# Substitutions in a minibinder against Actinopolymorpha YbaB

Target, the DNA-binding protein YbaB from Actinopolymorpha: MSTDEYEKLLKAASSQLEAVQAATAKLGSIEGAGETADGRVRVRVISGAVRALEIDPRAMRMASEDLAAAVLEAIQLATDDANRKMAEIFEMVAPGAGASITGLGDPTKASESPDSIQASIDGIIESLQRGFREGL

Starting binder, 68 residues: MSEAEEFQERFQRAVRRLRRAFPPDRSEDAERFAAVVGALLKFFFSAFEKGYLSPDQFERIFDKFERL

The predicted pose of the binder on its target:
Amino acid sequence: MSTDEYEKLLKAASSQLEAVQAATAKLGSIEGAGETADGRVRVRVISGAVRALEIDPRAMRMASEDLAAAVLEAIQLATDDANRKMAEIFEMVAPGAGASITGLGDPTKASESPDSIQASIDGIIESLQRGFREGL
Amino acid sequence: MSEAEEFQERFQRAVRRLRRAFPPDRSEDAERFAAVVGALLKFFFSAFEKGYLSPDQFERIFDKFERL
Repeated sequence: MSTDEYEKLLKAASSQLEAVQAATAKLGSIEGAGETADGRVRVRVISGAVRALEIDPRAMRMASEDLAAAVLEAIQLATDDANRKMAEIFEMVAPGAGASITGLGDPTKASESPDSIQASIDGIIESLQRGFREGL
Repeated sequence: MSEAEEFQERFQRAVRRLRRAFPPDRSEDAERFAAVVGALLKFFFSAFEKGYLSPDQFERIFDKFERL
């Protein structure tokens, strides 16, 4: 391996480490937000759990069934927002893995394991193995 | 044994194995690759703890890194 090729490999490994560390730090701050009823119903989701529900007093004039529907929709919007942010974080670590995060907040899709996560991980593994073999 | 304790034991074994695969005169490279692999495993474990990966997804990922 030439000196230039070796330096490129080491720089790439350092950049990967920095990206992964940044992604890990961002995992701890993921919060999804959702609003319905013209902002009178607001929800925050952290780690798949509803952590806040705020109902503007003016929303209390809604029929109870309409208010309940607004809350459920705000929860779904907050969950979608959290999943979008998580997909961005996964993309920092493994390009192409972000598309596989769709449905994490949907109970009907929570157990799905899209092949694209595994393919993205395989790509990371192949890149590491290539650098590892060239360094031996 | 808790999931976190099991992860730490498997993590340390994987990192030690990676370090030993390098010749002694390449120890700086060994540490760099071990740091990247270690950071990746910690990221995926944190994602698993936060519910963004199923147990099966996490185990498949970790298994790939253990075979690296």

The site is mostly helical and hydrophobic. The binder's second helix runs along the target's Tyr6 to Leu27 stretch and reaches target Phe90. Its third helix meets target Gln118 to Gln129, while its first helix and the following loop lie near target Phe132 to Leu136.

All structures here are models, and every effect on binding is predicted from them rather than measured. Each step modifies the incumbent, the best design so far.

## Step 1: R32L

Binder Arg32, in the second helix, rests against target Leu10. Scoring R32L suggests better binding, and the variant becomes the incumbent. Leu32 keeps Leu10 and adds target Ala13, while binder Phe33 gains both. A compact nonpolar side chain probably suits this patch better than a long, charged one.

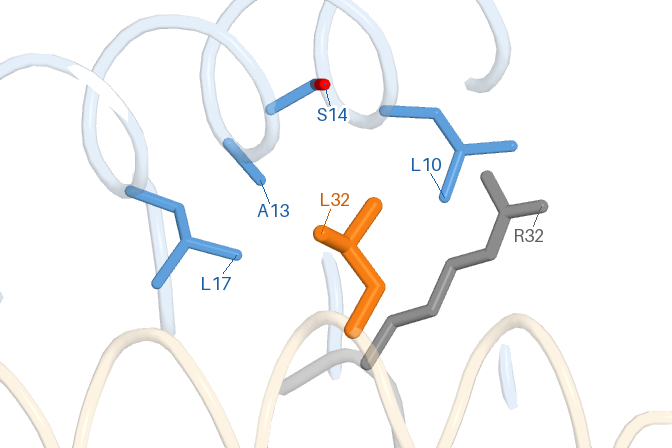
R32L beside target Leu10, Ala13, Ser14 and Leu17, with the old side chain gray, the new one orange and target residues blue. Throughout, dashed lines are the polar contacts of just the one model drawn; the discussion ignores those that don't recur across predictions.

## Step 2: V36A

Binder Val36, a turn further along, sits among target Ala13, Gln16, Leu17 and Leu128. With V36A, binding is expected to decrease relative to the incumbent. Alanine only grazes Ala13 and Leu17, probably leaving a gap where valine bridges two target helices.

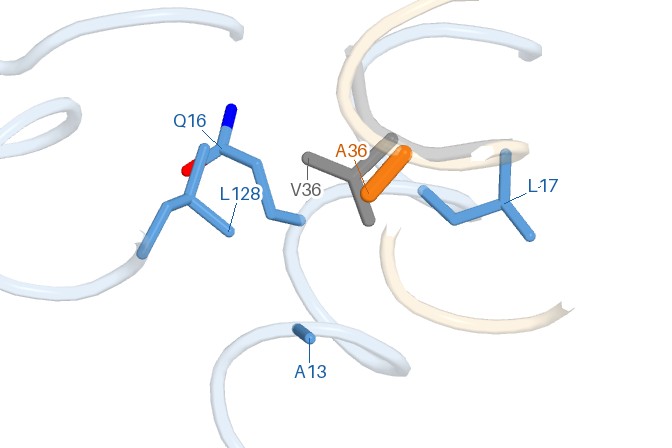
V36A with target Ala13, Gln16, Leu17 and Leu128.

## Step 3: Q57K

Binder Gln57, in the third helix, brushes target Ile117 and Gln118. Introduce Q57K and the prediction is a large decline in binding. Lysine skims target Ser100 and Ile101 instead, and binder Phe22 and Arg26 lose their hold near the target's C-terminus. Such faint local contacts do not explain the size of the drop.

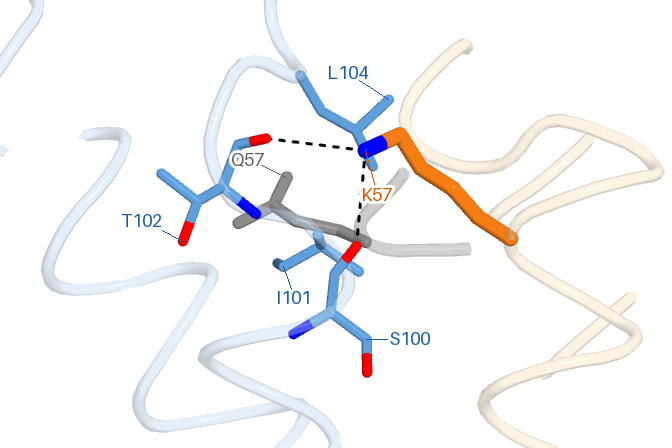
Q57K near target Ser100, Ile101, Thr102 and Leu104, with the old binder laid onto the new pose.

## Step 4: F43L

Binder Phe43, in the second helix, nestles among target Ala23, Thr24, Leu27, Ile89, Phe90 and Val93. Scoring F43L suggests much poorer binding. Leucine retains most of these partners and touches target Val20, but misses Ile89. The pocket seems to need the ring's reach and broad face.

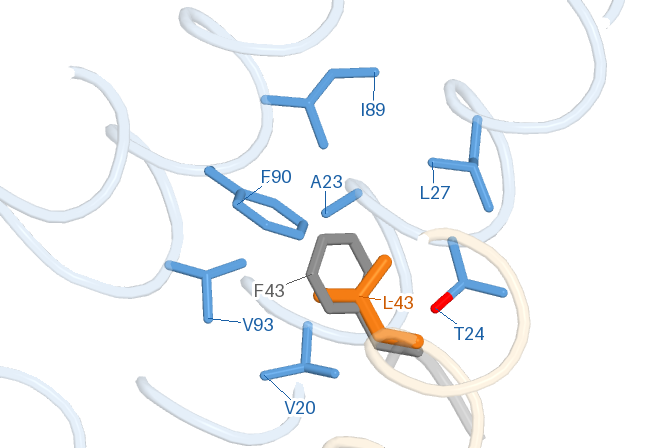
F43L with target Val20, Ala23, Thr24, Leu27, Ile89, Phe90 and Val93.

## Step 5: D29H

Binder Asp29, early in the second helix, hydrogen-bonds to target Tyr6 and lies against both Tyr6 and Leu10. Once D29H is in place, binding is expected to fall below the incumbent's. Histidine preserves the hydrogen bond but loses Leu10, and binder Arg26 slips off the target's Glu134 and Gly135. The bond alone is apparently not enough.

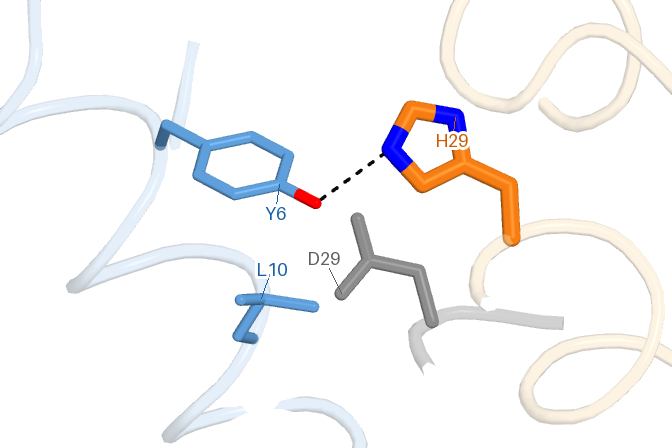
D29H with target Tyr6 and Leu10.

## Step 6: D29N

The same binder aspartate, with its bond to target Tyr6, now becomes asparagine. Introduce D29N and predicted binding declines steeply. Asn29 leaves Tyr6 and Leu10 for target Phe132, which binder Leu18 loses. Since asparagine is nearly the same size, both variants point to aspartate's charge mattering here.

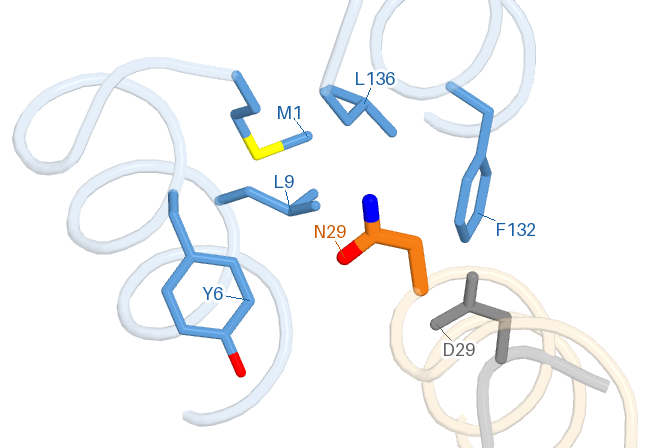
D29N near target Tyr6, Leu9, Phe132 and Leu136, with the old binder laid onto the new pose.

## Step 7: L53D

Binder Leu53, in the loop after the second helix, leans on target Phe90. Scoring L53D suggests far weaker binding. The variant cannot be placed reliably on the target, so its contacts are unknown. A carboxylate would plausibly be costly to bury in these oily surroundings.

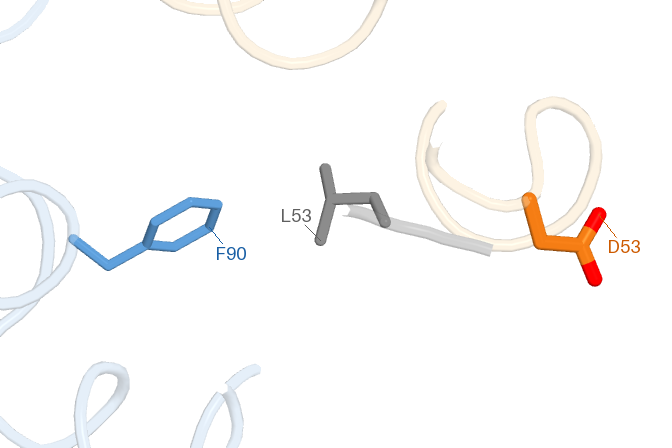
L53D near target Phe90, with the variant laid onto the earlier design's pose.

## Step 8: L68Q

Leu68, the binder's last residue, covers target Ile125, Leu128, Gln129 and Phe132. With L68Q, binding is expected to drop far below the incumbent's. Glutamine finds no lasting partner, the pose shifts, and the salt bridge from binder Lys64 to target Asp122 breaks. The leucine likely serves as a hydrophobic anchor.

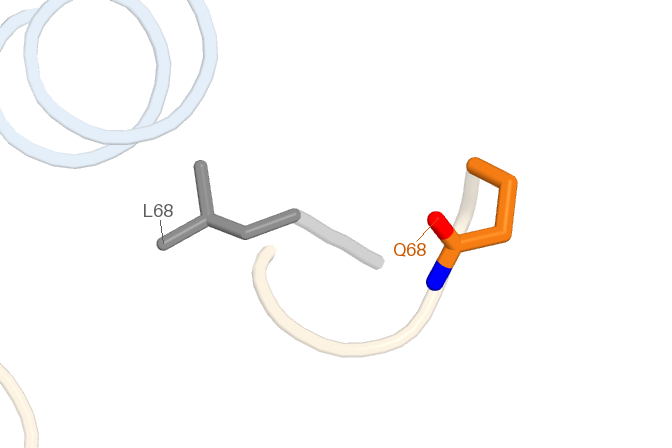
L68Q with the old binder laid onto the new pose and no target residue near enough to draw.

## Step 9: R26Y + L32I

Binder Arg26, in the first loop, hydrogen-bonds to the backbone of target Glu134 and touches Gly135; binder Leu32 meets target Leu10 and Ala13. Introduce R26Y + L32I and predicted binding hardly shifts, so the incumbent stays. Tyr26 makes no persistent contact, Ile32 keeps only Ala13, and binder Lys64 gains target Ile121. The arginine's bond may be dispensable, although the substitutions could offset each other.

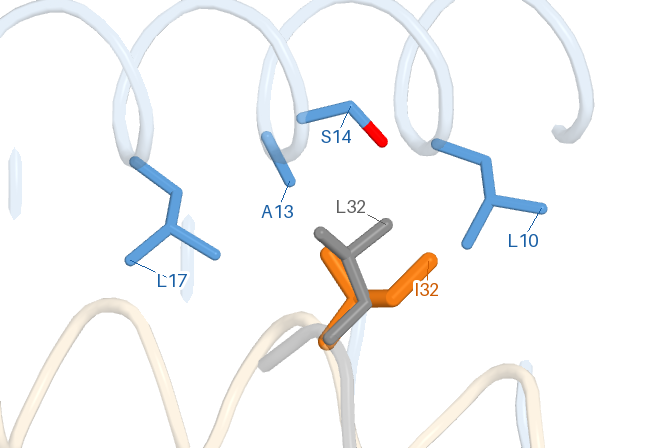
L32I with target Leu10, Ala13, Ser14 and Leu17.

## Step 10: A47H

Binder Ala47, late in the second helix, touches target Phe90. Scoring A47H suggests much poorer binding. No trustworthy pose emerges, so the cause is uncertain, but imidazole's polar nitrogens may lack partners in this hydrophobic neighborhood.

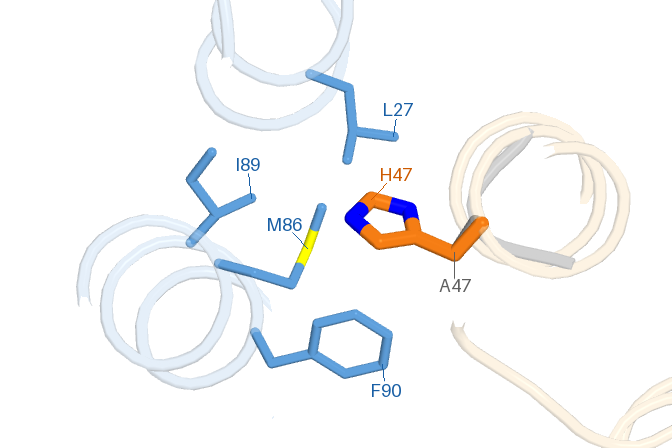
A47H near target Leu27, Met86, Ile89 and Phe90, with the variant laid onto the earlier design's pose.

## Step 11: F33D + K64D

Binder Phe33 lies between target Leu10 and Ala13 on one side and Gly131 and Phe132 on the other. Binder Lys64, in the third helix, touches target Gln118 and Ile125 and forms a salt bridge with Asp122. With F33D + K64D, binding is expected to decrease sharply. Asp33 makes only glancing contacts, while Asp64 hydrogen-bonds to Gln118 but sits near the like charge of Asp122. Lost packing and repulsion are both plausible causes, and this step cannot separate them.

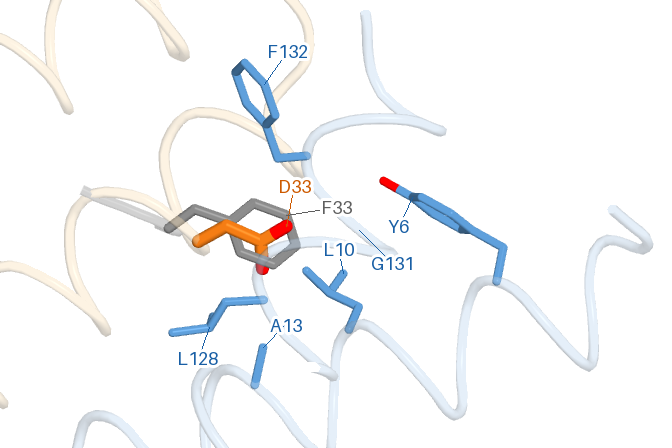
F33D with target Tyr6, Leu10, Ala13, Leu128, Gly131 and Phe132.

## Step 12: A47F

Binder Ala47, whose partner is target Phe90, now becomes phenylalanine. Introduce A47F and the model predicts improved binding, making this the new incumbent. The ring keeps Phe90 and reaches target Leu27, Met86, Ile89 and Ile101, while binder Tyr52 gains a hydrogen bond to target Asn83. Set beside histidine, this suggests that the pocket has room for a ring, provided it is nonpolar.

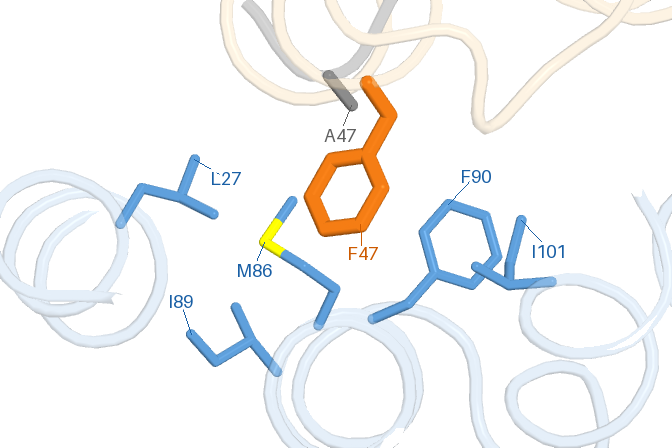
A47F with target Leu27, Met86, Ile89, Phe90 and Ile101.

## Step 13: R19E + F44L

Binder Arg19, in the first helix, has no regular target partner; binder Phe44, in the second, contacts target Phe90, Val93 and Ile121. Scoring R19E + F44L suggests better binding, and both substitutions join the incumbent. Glu19 stays off the target and Leu44 keeps only Ile121. Binder Phe33 gains target Tyr6 and Leu9, and binder Arg26 moves its hydrogen bond to the backbone of target Leu136. Leucine may ease crowding near binder Phe47, or the charge reversal may help indirectly; neither is tested alone.

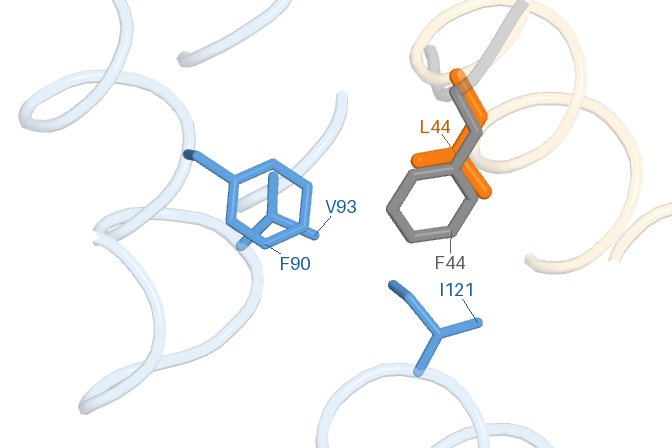
F44L with target Phe90, Val93 and Ile121.

## Step 14: A30I + V37F

In the binder's second helix, Ala30 grazes target Phe132, and Val37 grazes target Leu128 and Phe132. With A30I + V37F, binding is expected to fall well below the incumbent's. Ile30 settles against Phe132, and Phe37 against target Leu128 and Gln129, but binder Phe22 and Arg26 lose target Leu136. The combined bulk may push the target's last helix out of place.

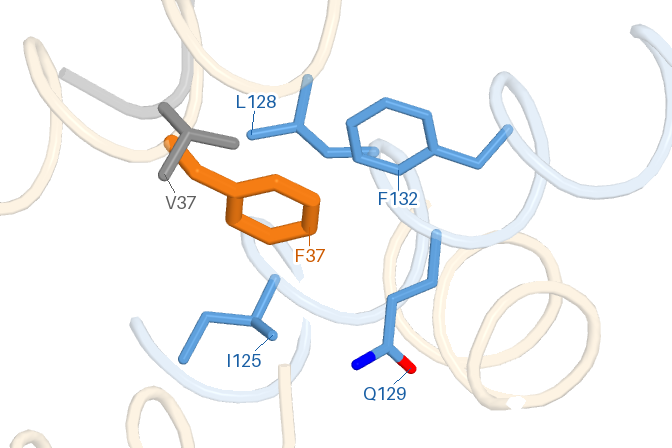
V37F with target Ile125, Leu128, Gln129 and Phe132.

## Step 15: A21M

Binder Ala21, just after the first helix, touches target Phe132. Introduce A21M and predicted binding is essentially unchanged, so the incumbent is retained. Methionine meets the same ring and nothing new, so its extra length probably buries little surface.

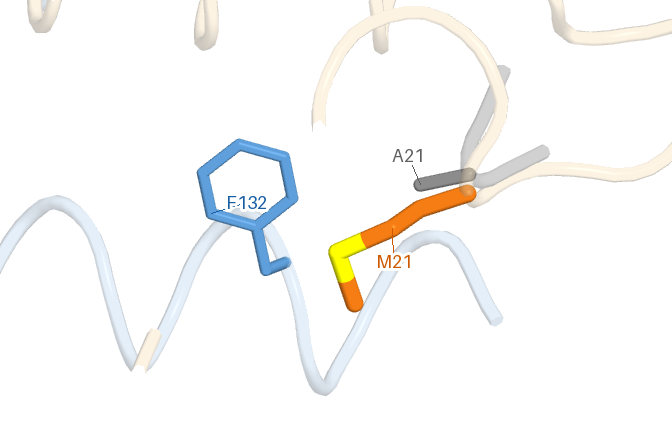
A21M with target Phe132.

## Step 16: L32M

Binder Leu32 now contacts target Leu10, Ala13 and Ser14. Scoring L32M suggests much poorer binding. Methionine loses Leu10, and binder Phe33 loses target Leu9 and Phe132. Isoleucine also misses Leu10 without a net penalty in its paired variant, so that loss is an incomplete explanation. A branched side chain may fit better than flexible methionine or arginine.

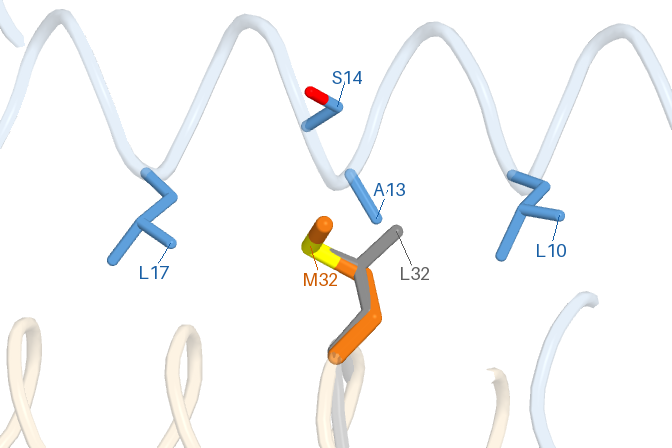
L32M with target Leu10, Ala13, Ser14 and Leu17.

## The resulting design

The best design overall carries R19E + R32L + F44L + A47F. It is predicted to bind far better than the starting design, with a confidently modelled interface.

Its sequence: MSEAEEFQERFQRAVRRLERAFPPDRSEDAELFAAVVGALLKFLFSFFEKGYLSPDQFERIFDKFERL

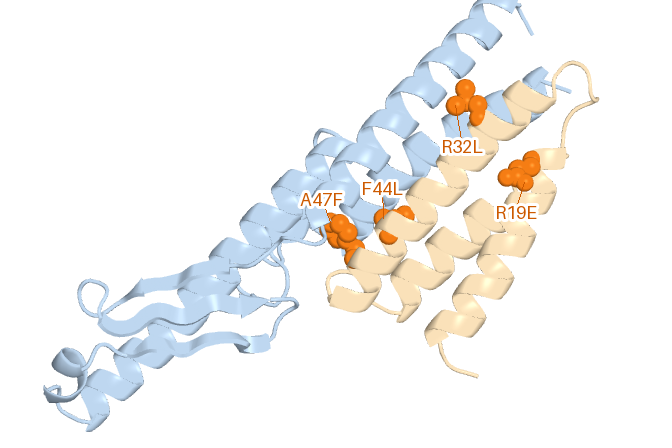
The whole final complex, with the target pale blue, the binder pale orange and side chains that differ from the start as orange spheres.

## What the target wants from a binder

The predictions favor a hydrophobic stripe along the binder's second helix. Phenylalanines at 43 and 47 fill the region around target Leu27 and Phe90. Leucine at 32 and valine at 36 fit the target's first helix, with binder Phe33 spanning across to target Phe132. Leucine at 44 and glutamate at 19 are favored as a pair. Beyond the stripe, binder positions 53 and 68 do better with leucine than with the polar replacements tried.

Among polar contacts, the models favor aspartate at binder position 29, facing target Tyr6. Binder Lys64 complements target Asp122, though it is only changed together with Phe33. Binder position 21 accepts alanine or methionine.

The predictions argue against polar or charged groups at hydrophobic anchors, smaller side chains at binder positions 36 and 43, methionine at 32, lysine at 57, and enlarging 30 and 37 together. Added bulk is favored where it is nonpolar and finds room, as at 47.